# Substitutions in a minibinder against a Leptospiraceae protein

The target is a lipoyl-binding domain-containing protein from a Leptospiraceae bacterium.

Target sequence: MFKKFVQSGNPFIVDVQKQTSGYYCLLQEEGRADLSLAVESFEITGSDTFRIVTDRGAHNGTFAIAEGRYYLHLDGHTFILEEAGLDSDAAGGKNTHRSPMPGKILAVHVATGDTVDEDDTLVVVEAMKMENAIKASLSGTVTAVNCQVGDVITPEMVLVELEPG

Starting binder sequence: SSSEIIISISLKEFLRLFKEAKEKQEKVPEDNEEAKEMLMSTYLVYLNIREYYGENGEGEEDEEEDEEVILLLEKFLSN

The two are predicted to dock like this:
Amino acid sequence: MFKKFVQSGNPFIVDVQKQTSGYYCLLQEEGRADLSLAVESFEITGSDTFRIVTDRGAHNGTFAIAEGRYYLHLDGHTFILEEAGLDSDAAGGKNTHRSPMPGKILAVHVATGDTVDEDDTLVVVEAMKMENAIKASLSGTVTAVNCQVGDVITPEMVLVELEPG
Amino acid sequence: SSSEIIISISLKEFLRLFKEAKEKQEKVPEDNEEAKEMLMSTYLVYLNIREYYGENGEGEEDEEEDEEVILLLEKFLSN
Repeated sequence: MFKKFVQSGNPFIVDVQKQTSGYYCLLQEEGRADLSLAVESFEITGSDTFRIVTDRGAHNGTFAIAEGRYYLHLDGHTFILEEAGLDSDAAGGKNTHRSPMPGKILAVHVATGDTVDEDDTLVVVEAMKMENAIKASLSGTVTAVNCQVGDVITPEMVLVELEPG
Repeated sequence: SSSEIIISISLKEFLRLFKEAKEKQEKVPEDNEEAKEMLMSTYLVYLNIREYYGENGEGEEDEEEDEEVILLLEKFLSN
């Protein structure tokens, strides 16, 4: 999973990859070195509490999730996180597939006319020094493939279009 | 139109919204992987803010760096 966040006009790209045991997290901000974090475990320990164990220590905190926002409180600090509508419910958003961040096409797994199921990998993008799969948002038929291996792409570019069904 | 818009973090507005959200919150299943991934993302952003604004972190400049971090956190709260 990776997401684009913005704080005070500064974009951050965060990628959380589930491992066999734990998670690997990478944050990238333009002009700064990448921040990486190995998470040994993340447990929801109560109705609004969690414990995270990382290579940088362990913390207990509280959280709330409401109306598409993630609220976090730990160590006397509080944060609100809202993902931009990259998994959008807007008209046409379900039929089109973009990268949430700039990157380079490593692989294209589909062609026009192919039938895909929800969560099938359509395109692999190199971003944040990692491979990130762009997956089908719904089952359907590929109506357009607008990229090829080696392309440098931006979030404004539609990579694959599907027709539902 | 733009799917890249993300709400900036505001710590003071957070306290108000956090209390409201906790009153409305349903139990989150322990196996909700999407919730875990988003909470870990939030934690990572928190670490980034601490490193960016307190990057030398310790020593005799703790007061000054802490004050700048506190001011930035207060600015996040001031909406």

All structures and binding effects described here are predicted by computation, not measured in a laboratory.

Mutant 1. Changing the binder's isoleucine 5 and serine 8 to lysine leaves predicted binding essentially unchanged. Neither first-strand position had a stable contact. Lys5 now forms a backbone hydrogen bond with target Glu82, and Lys8 rests against target Phe79. The added contacts bring no clear benefit, so the starting sequence remains the working design.

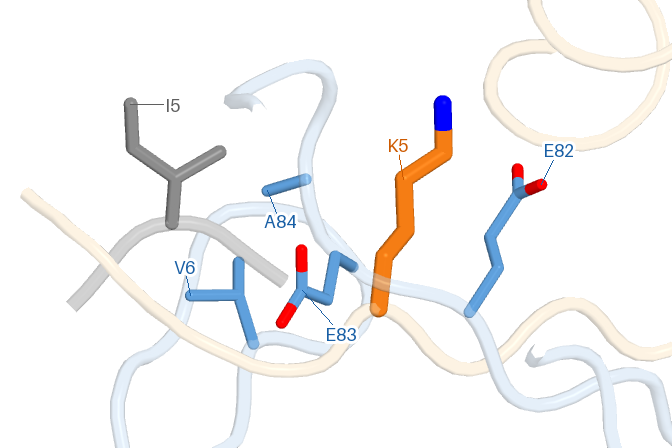
Isoleucine 5 to lysine near target Glu82 and Ala84, with the old side chain gray, the new one orange and target residues blue. Dashes in these pictures mark polar contacts in a single prediction; the description keeps to bonds found in a majority of the models.

Mutant 2. Glutamate 33 to aspartate with leucine 44 to methionine, both in the second helix, is predicted to be neutral and is not kept. Asp33 retains the salt bridge to target Lys18 but loses the hydrogen bond to target Tyr23. Met44 covers the same largely nonpolar target patch as leucine, including Val14, Leu27 and Leu37, which suggests that either hydrophobic side chain fits.

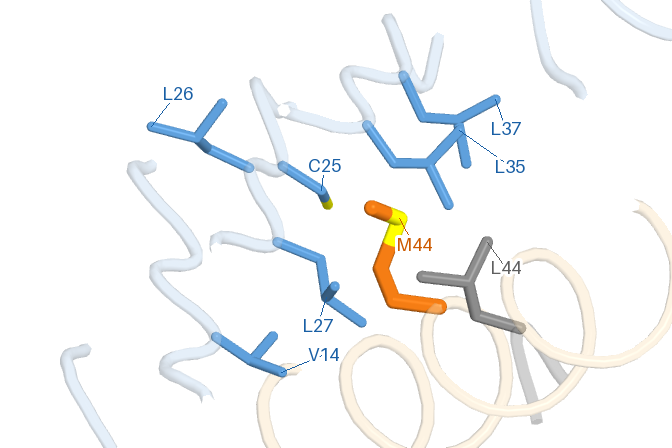
Leucine 44 to methionine among target Val14, Cys25, Leu27 and Leu37.

Mutant 3. With serine 3 to tyrosine and glutamate 4 to phenylalanine, predicted binding is improved. The old residues, at the start of the binder's strand, only grazed the target. In a shifted pose, Tyr3 meets target Lys4 and forms a backbone hydrogen bond with Ala84. Phe4 pairs its backbone with target Lys4 and Val6 and lies against Phe5, Tyr70 and Glu83. Larger nonpolar surfaces may steady this strand pairing, and both substitutions enter the working design.

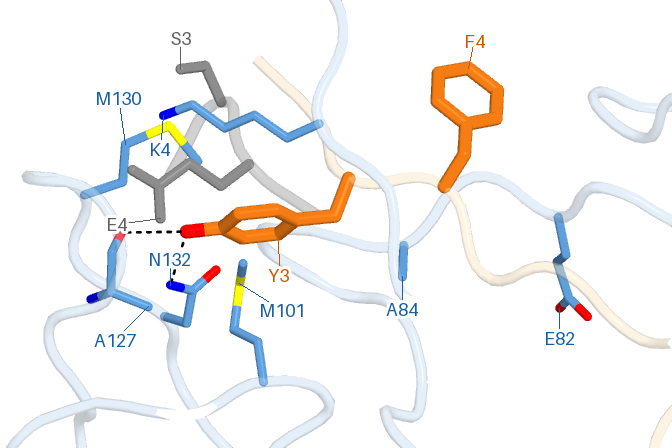
Serine 3 to tyrosine and glutamate 4 to phenylalanine near target Lys4, Glu82 and Ala84.

Mutant 4. Leucine 44 to histidine with leucine 47 to arginine is predicted to be strongly deleterious and is discarded. Both leucines touched target Leu37, and Leu44 also reached target Cys25, Leu26 and Leu27. The mutant cannot be reliably placed on the target. Burying polar or charged groups against that patch is a plausible cause, though their effects cannot be separated.

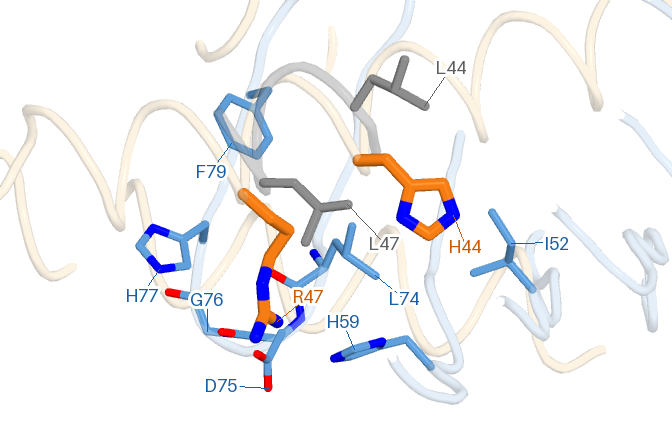
Leucine 44 to histidine and leucine 47 to arginine, overlaid on the earlier pose, with target Ile52, His59, Leu74 and Phe79.

Mutant 5. Tyrosine 3 to valine with asparagine 32 to methionine outperforms the working design in silico, and both are adopted. Val3 keeps tyrosine's contacts and adds target Pro100 and Met101. In the second helix, Met32 reaches target Ile44, where asparagine had no lasting contact. Either new hydrophobic contact could account for the gain.

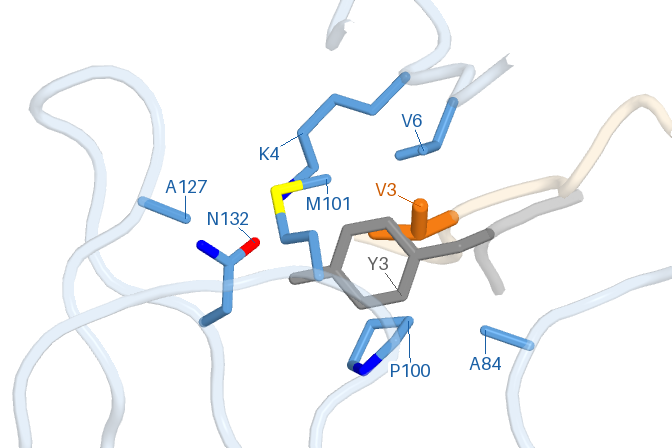
Tyrosine 3 to valine near target Lys4, Ala84, Pro100 and Met101.

Mutant 6. Predicted affinity is about the same after alanine 35 to valine and glutamate 60 to methionine. Val35, in the second helix, sits against target Ile65 and Tyr70, which alanine only brushed. Loop position 60 makes no persistent contact with either side chain. The extra packing has no evident payoff, and neither substitution is kept.

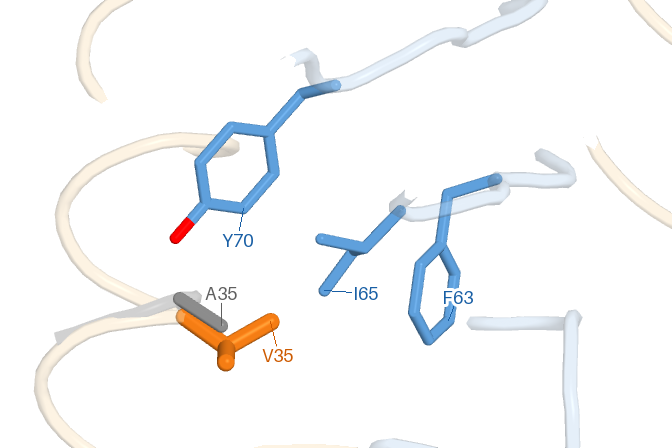
Alanine 35 to valine beside target Phe63, Ile65 and Tyr70.

Mutant 7. Reverting valine 3 to serine and phenylalanine 4 to glutamate greatly reduces predicted binding, so both reversions are dropped. The backbone hydrogen bonds survive, but Ser3 loses the packing against target Lys4, Pro100 and Met101. Glu4 gains a salt bridge to target Lys3 while bringing its negative charge close to target Glu83. Repulsion and lost nonpolar surface probably outweigh the new ion pair.

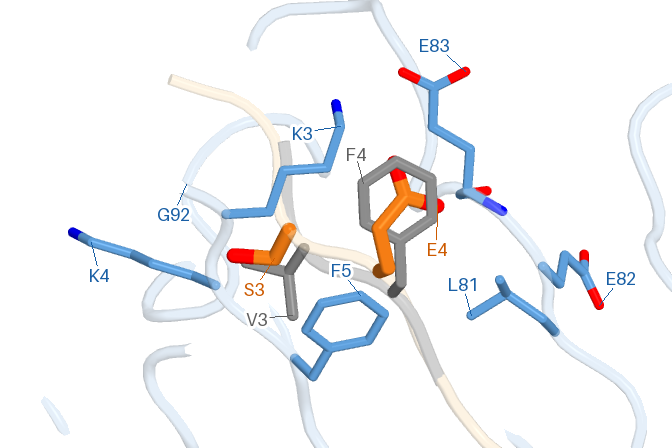
Phenylalanine 4 to glutamate and valine 3 to serine near target Lys3, Phe5 and Glu83.

Mutant 8. Valine 3 to serine with methionine 32 to asparagine underperforms in silico and is set aside. Ser3 again retains only its backbone bond to target Ala84, and Asn32 lets go of target Ile44. The penalty is smaller than in mutant 7, which shares Ser3, suggesting that losing Phe4 to glutamate costs more than losing Met32 to asparagine.

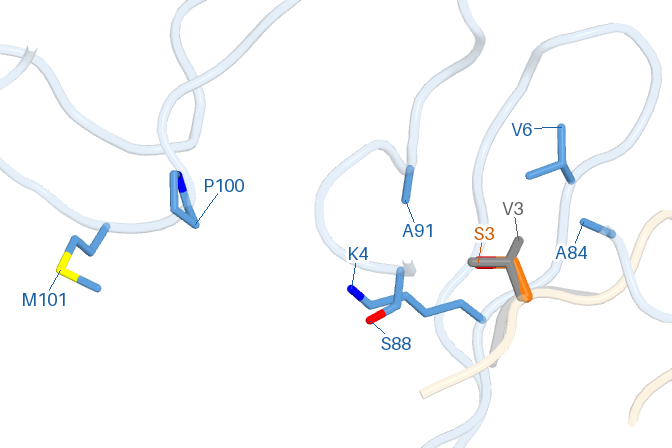
Valine 3 to serine near target Lys4, Ala84, Pro100 and Met101.

Mutant 9. Isoleucine 5 to tyrosine with leucine 17 to alanine is predicted to be neutral, leaving the working design as it is. Tyr5 keeps the backbone bond to target Glu82 and adds contact with target Val6. In the first helix, Ala17 still touches target Tyr71. Position 5 seems to act mainly through its backbone, consistent with its earlier tolerance of lysine.

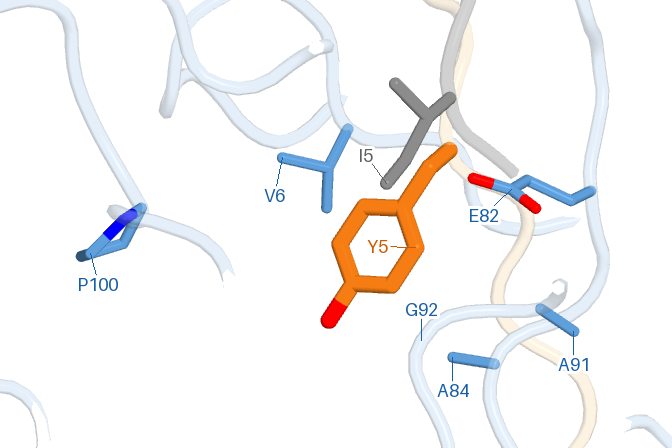
Isoleucine 5 to tyrosine near target Val6, Glu82 and Ala84.

Mutant 10. Predicted binding is about unchanged by tyrosine 52 to isoleucine and tyrosine 53 to aspartate, and neither is retained. Both tyrosines, late in the second helix, lay against target Arg32. Ile52 preserves its contact, while Asp53 loses both packing and a hydrogen bond and forms no stable salt bridge. This edge of the interface appears forgiving.

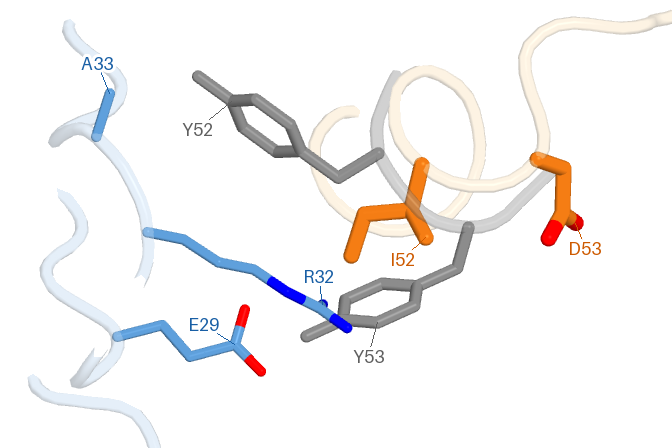
Tyrosine 52 to isoleucine and tyrosine 53 to aspartate near target Glu29 and Arg32.

Mutant 11. Leucine 39 to isoleucine with leucine 44 to asparagine gives much lower predicted affinity and is rejected. Leu39 nestled against target Phe42, Phe63 and Leu72, and Leu44 against the patch around target Leu27. No dependable binding mode emerges. Polar Asn44 is the likelier cause, since methionine was tolerated there and the histidine mutant also fared poorly, but isoleucine's branching could disturb the helix too.

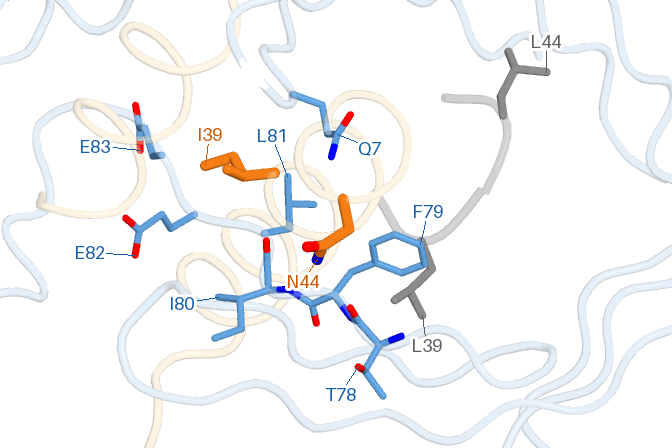
Leucine 44 to asparagine and leucine 39 to isoleucine, overlaid on the earlier pose, with target Gln7, Phe79 and Leu81.

Mutant 12. Tyrosine 43 to aspartate with valine 69 to arginine underperforms severely in silico and is not carried forward. Tyr43, in the second helix, lay among target Leu37, Ile52 and Leu74 and hydrogen-bonded to His59. The mutant's placement is too uncertain to read contacts. A short, charged aspartate probably suits that pocket poorly, although Arg69 might disrupt the binder's third helix, where valine had no regular target contact.

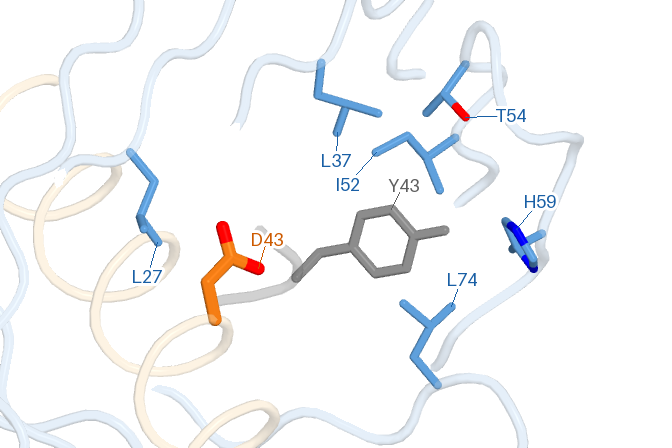
Tyrosine 43 to aspartate, overlaid on the earlier pose, with target Leu37, Ile52, His59 and Leu74.

Mutant 13. Threonine 42 to serine with asparagine 48 to arginine is predicted to be beneficial, and both second-helix substitutions join the working design. Ser42 keeps threonine's contacts with target Leu72 and Phe79. Arg48 replaces a hydrogen bond to target Glu29 with a salt bridge, hydrogen-bonds to target Gln7, and lies along Phe12 as well as Leu27. Its long, positively charged side chain plausibly explains the gain, though it is not tested alone.

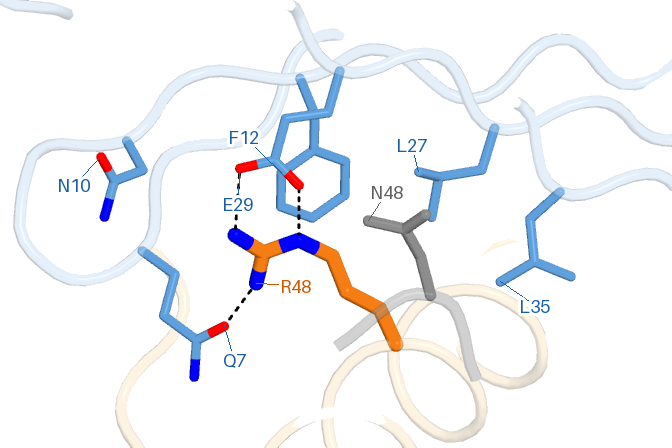
Asparagine 48 to arginine among target Gln7, Phe12, Leu27 and Glu29.

Mutant 14. Predicted binding is sharply reduced by phenylalanine 4 to glutamine and alanine 35 to proline, so neither is kept. Gln4 maintains the strand pairing but loses contact with target Leu81 and Glu82. Pro35 only skims target Tyr70 and cannot donate a backbone hydrogen bond within its helix. Losing the ring, distorting the helix, or both could be responsible.

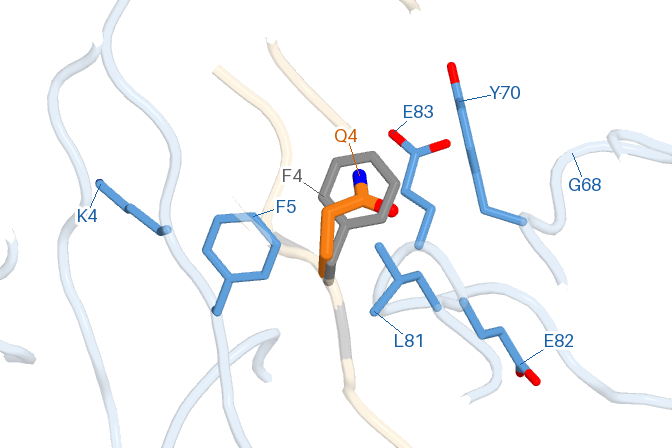
Phenylalanine 4 to glutamine near target Phe5, Leu81 and Glu83.

Mutant 15. Predicted affinity is higher with isoleucine 6 to valine and isoleucine 49 to methionine, and the working design takes both. The smaller Val6 keeps its backbone bond to target Val6 but no longer touches target Phe12 or Phe79. Met49, in the second helix, retains target Phe79 and adds Gln7, while binder Ile9 regains a backbone bond to target Thr78. The strand and helix may fit together better, but the contacts do not single out a cause.

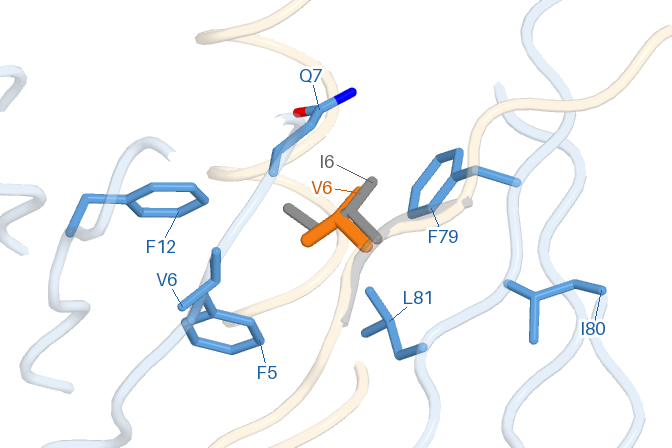
Isoleucine 6 to valine near target Phe5, Gln7, Phe12 and Leu81.

Mutant 16. Lysine 36 to glutamine with leucine 77 to alanine is predicted to be neutral and is not adopted. In the second helix, Gln36 still touches target Phe42 but loses target Ile44. In the third, Ala77 gives up leucine's contact with target Thr62. Both lost contacts appear dispensable.

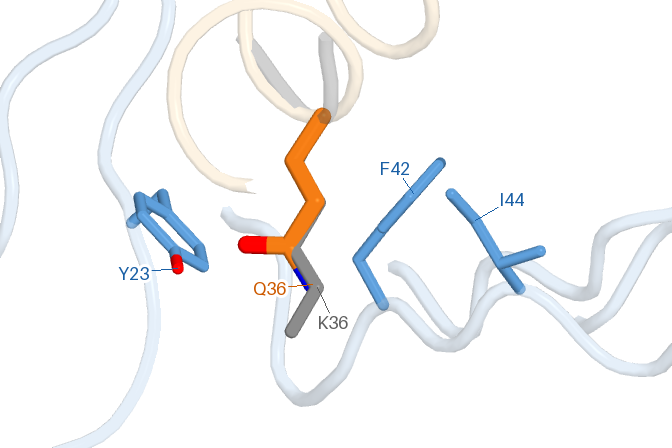
Lysine 36 to glutamine near target Tyr23, Phe42 and Ile44.

Mutant 17. Glutamate 30 to lysine with leucine 77 to alanine leaves predicted binding much the same, and the working design stands. Loop position 30 has no consistent target contact with either charge. Ala77 again loses target Thr62 and only brushes target Asp48, supporting a minor role for this position.

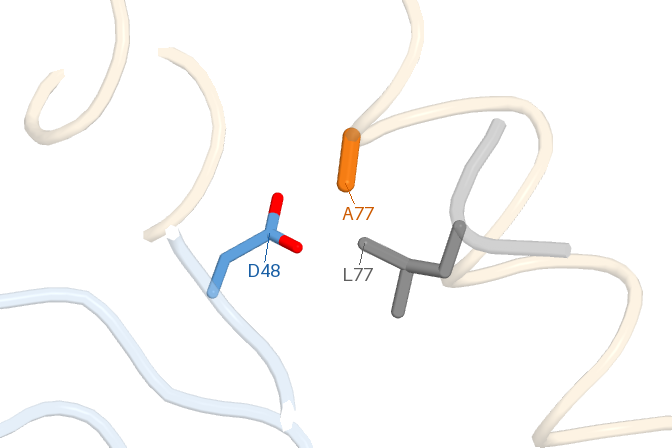
Leucine 77 to alanine near target Asp48.

The best design overall is mutant 15, which carries Val3, Phe4, Val6, Met32, Ser42, Arg48 and Met49. It far outperforms the starting design in silico, with a confidently predicted interface.

Final binder sequence: SSVFIVISISLKEFLRLFKEAKEKQEKVPEDMEEAKEMLMSSYLVYLRMREYYGENGEGEEDEEEDEEVILLLEKFLSN

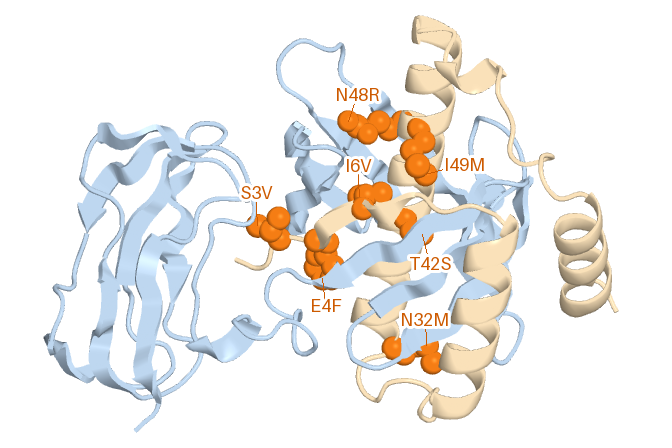
The final complex, with the target pale blue, the binder pale orange and side chains that differ from the start as orange spheres.

The predictions favor a binder that combines strand pairing with a hydrophobic helix face. Along the strand, they favor valine at position 3 against target Pro100 and Met101, and phenylalanine at 4 against target Phe5 and Leu81, while position 5 is permissive. In the second helix, they favor leucine or methionine at 44, tyrosine at 43 beside target His59, and the original leucines at 39 and 47. Met32 near target Ile44, Arg48 facing target Glu29, and the Val6 and Met49 pair also belong to favored designs. Because substitutions came in pairs, these individual preferences are inferences.

The predictions disfavor polar or charged replacements at 4, 43, 44 and 47, and possibly serine at 3 and proline at 35. Positions 30, 52, 53, 60 and 77 tolerate the changes tried, and extra contacts alone do not guarantee higher predicted affinity.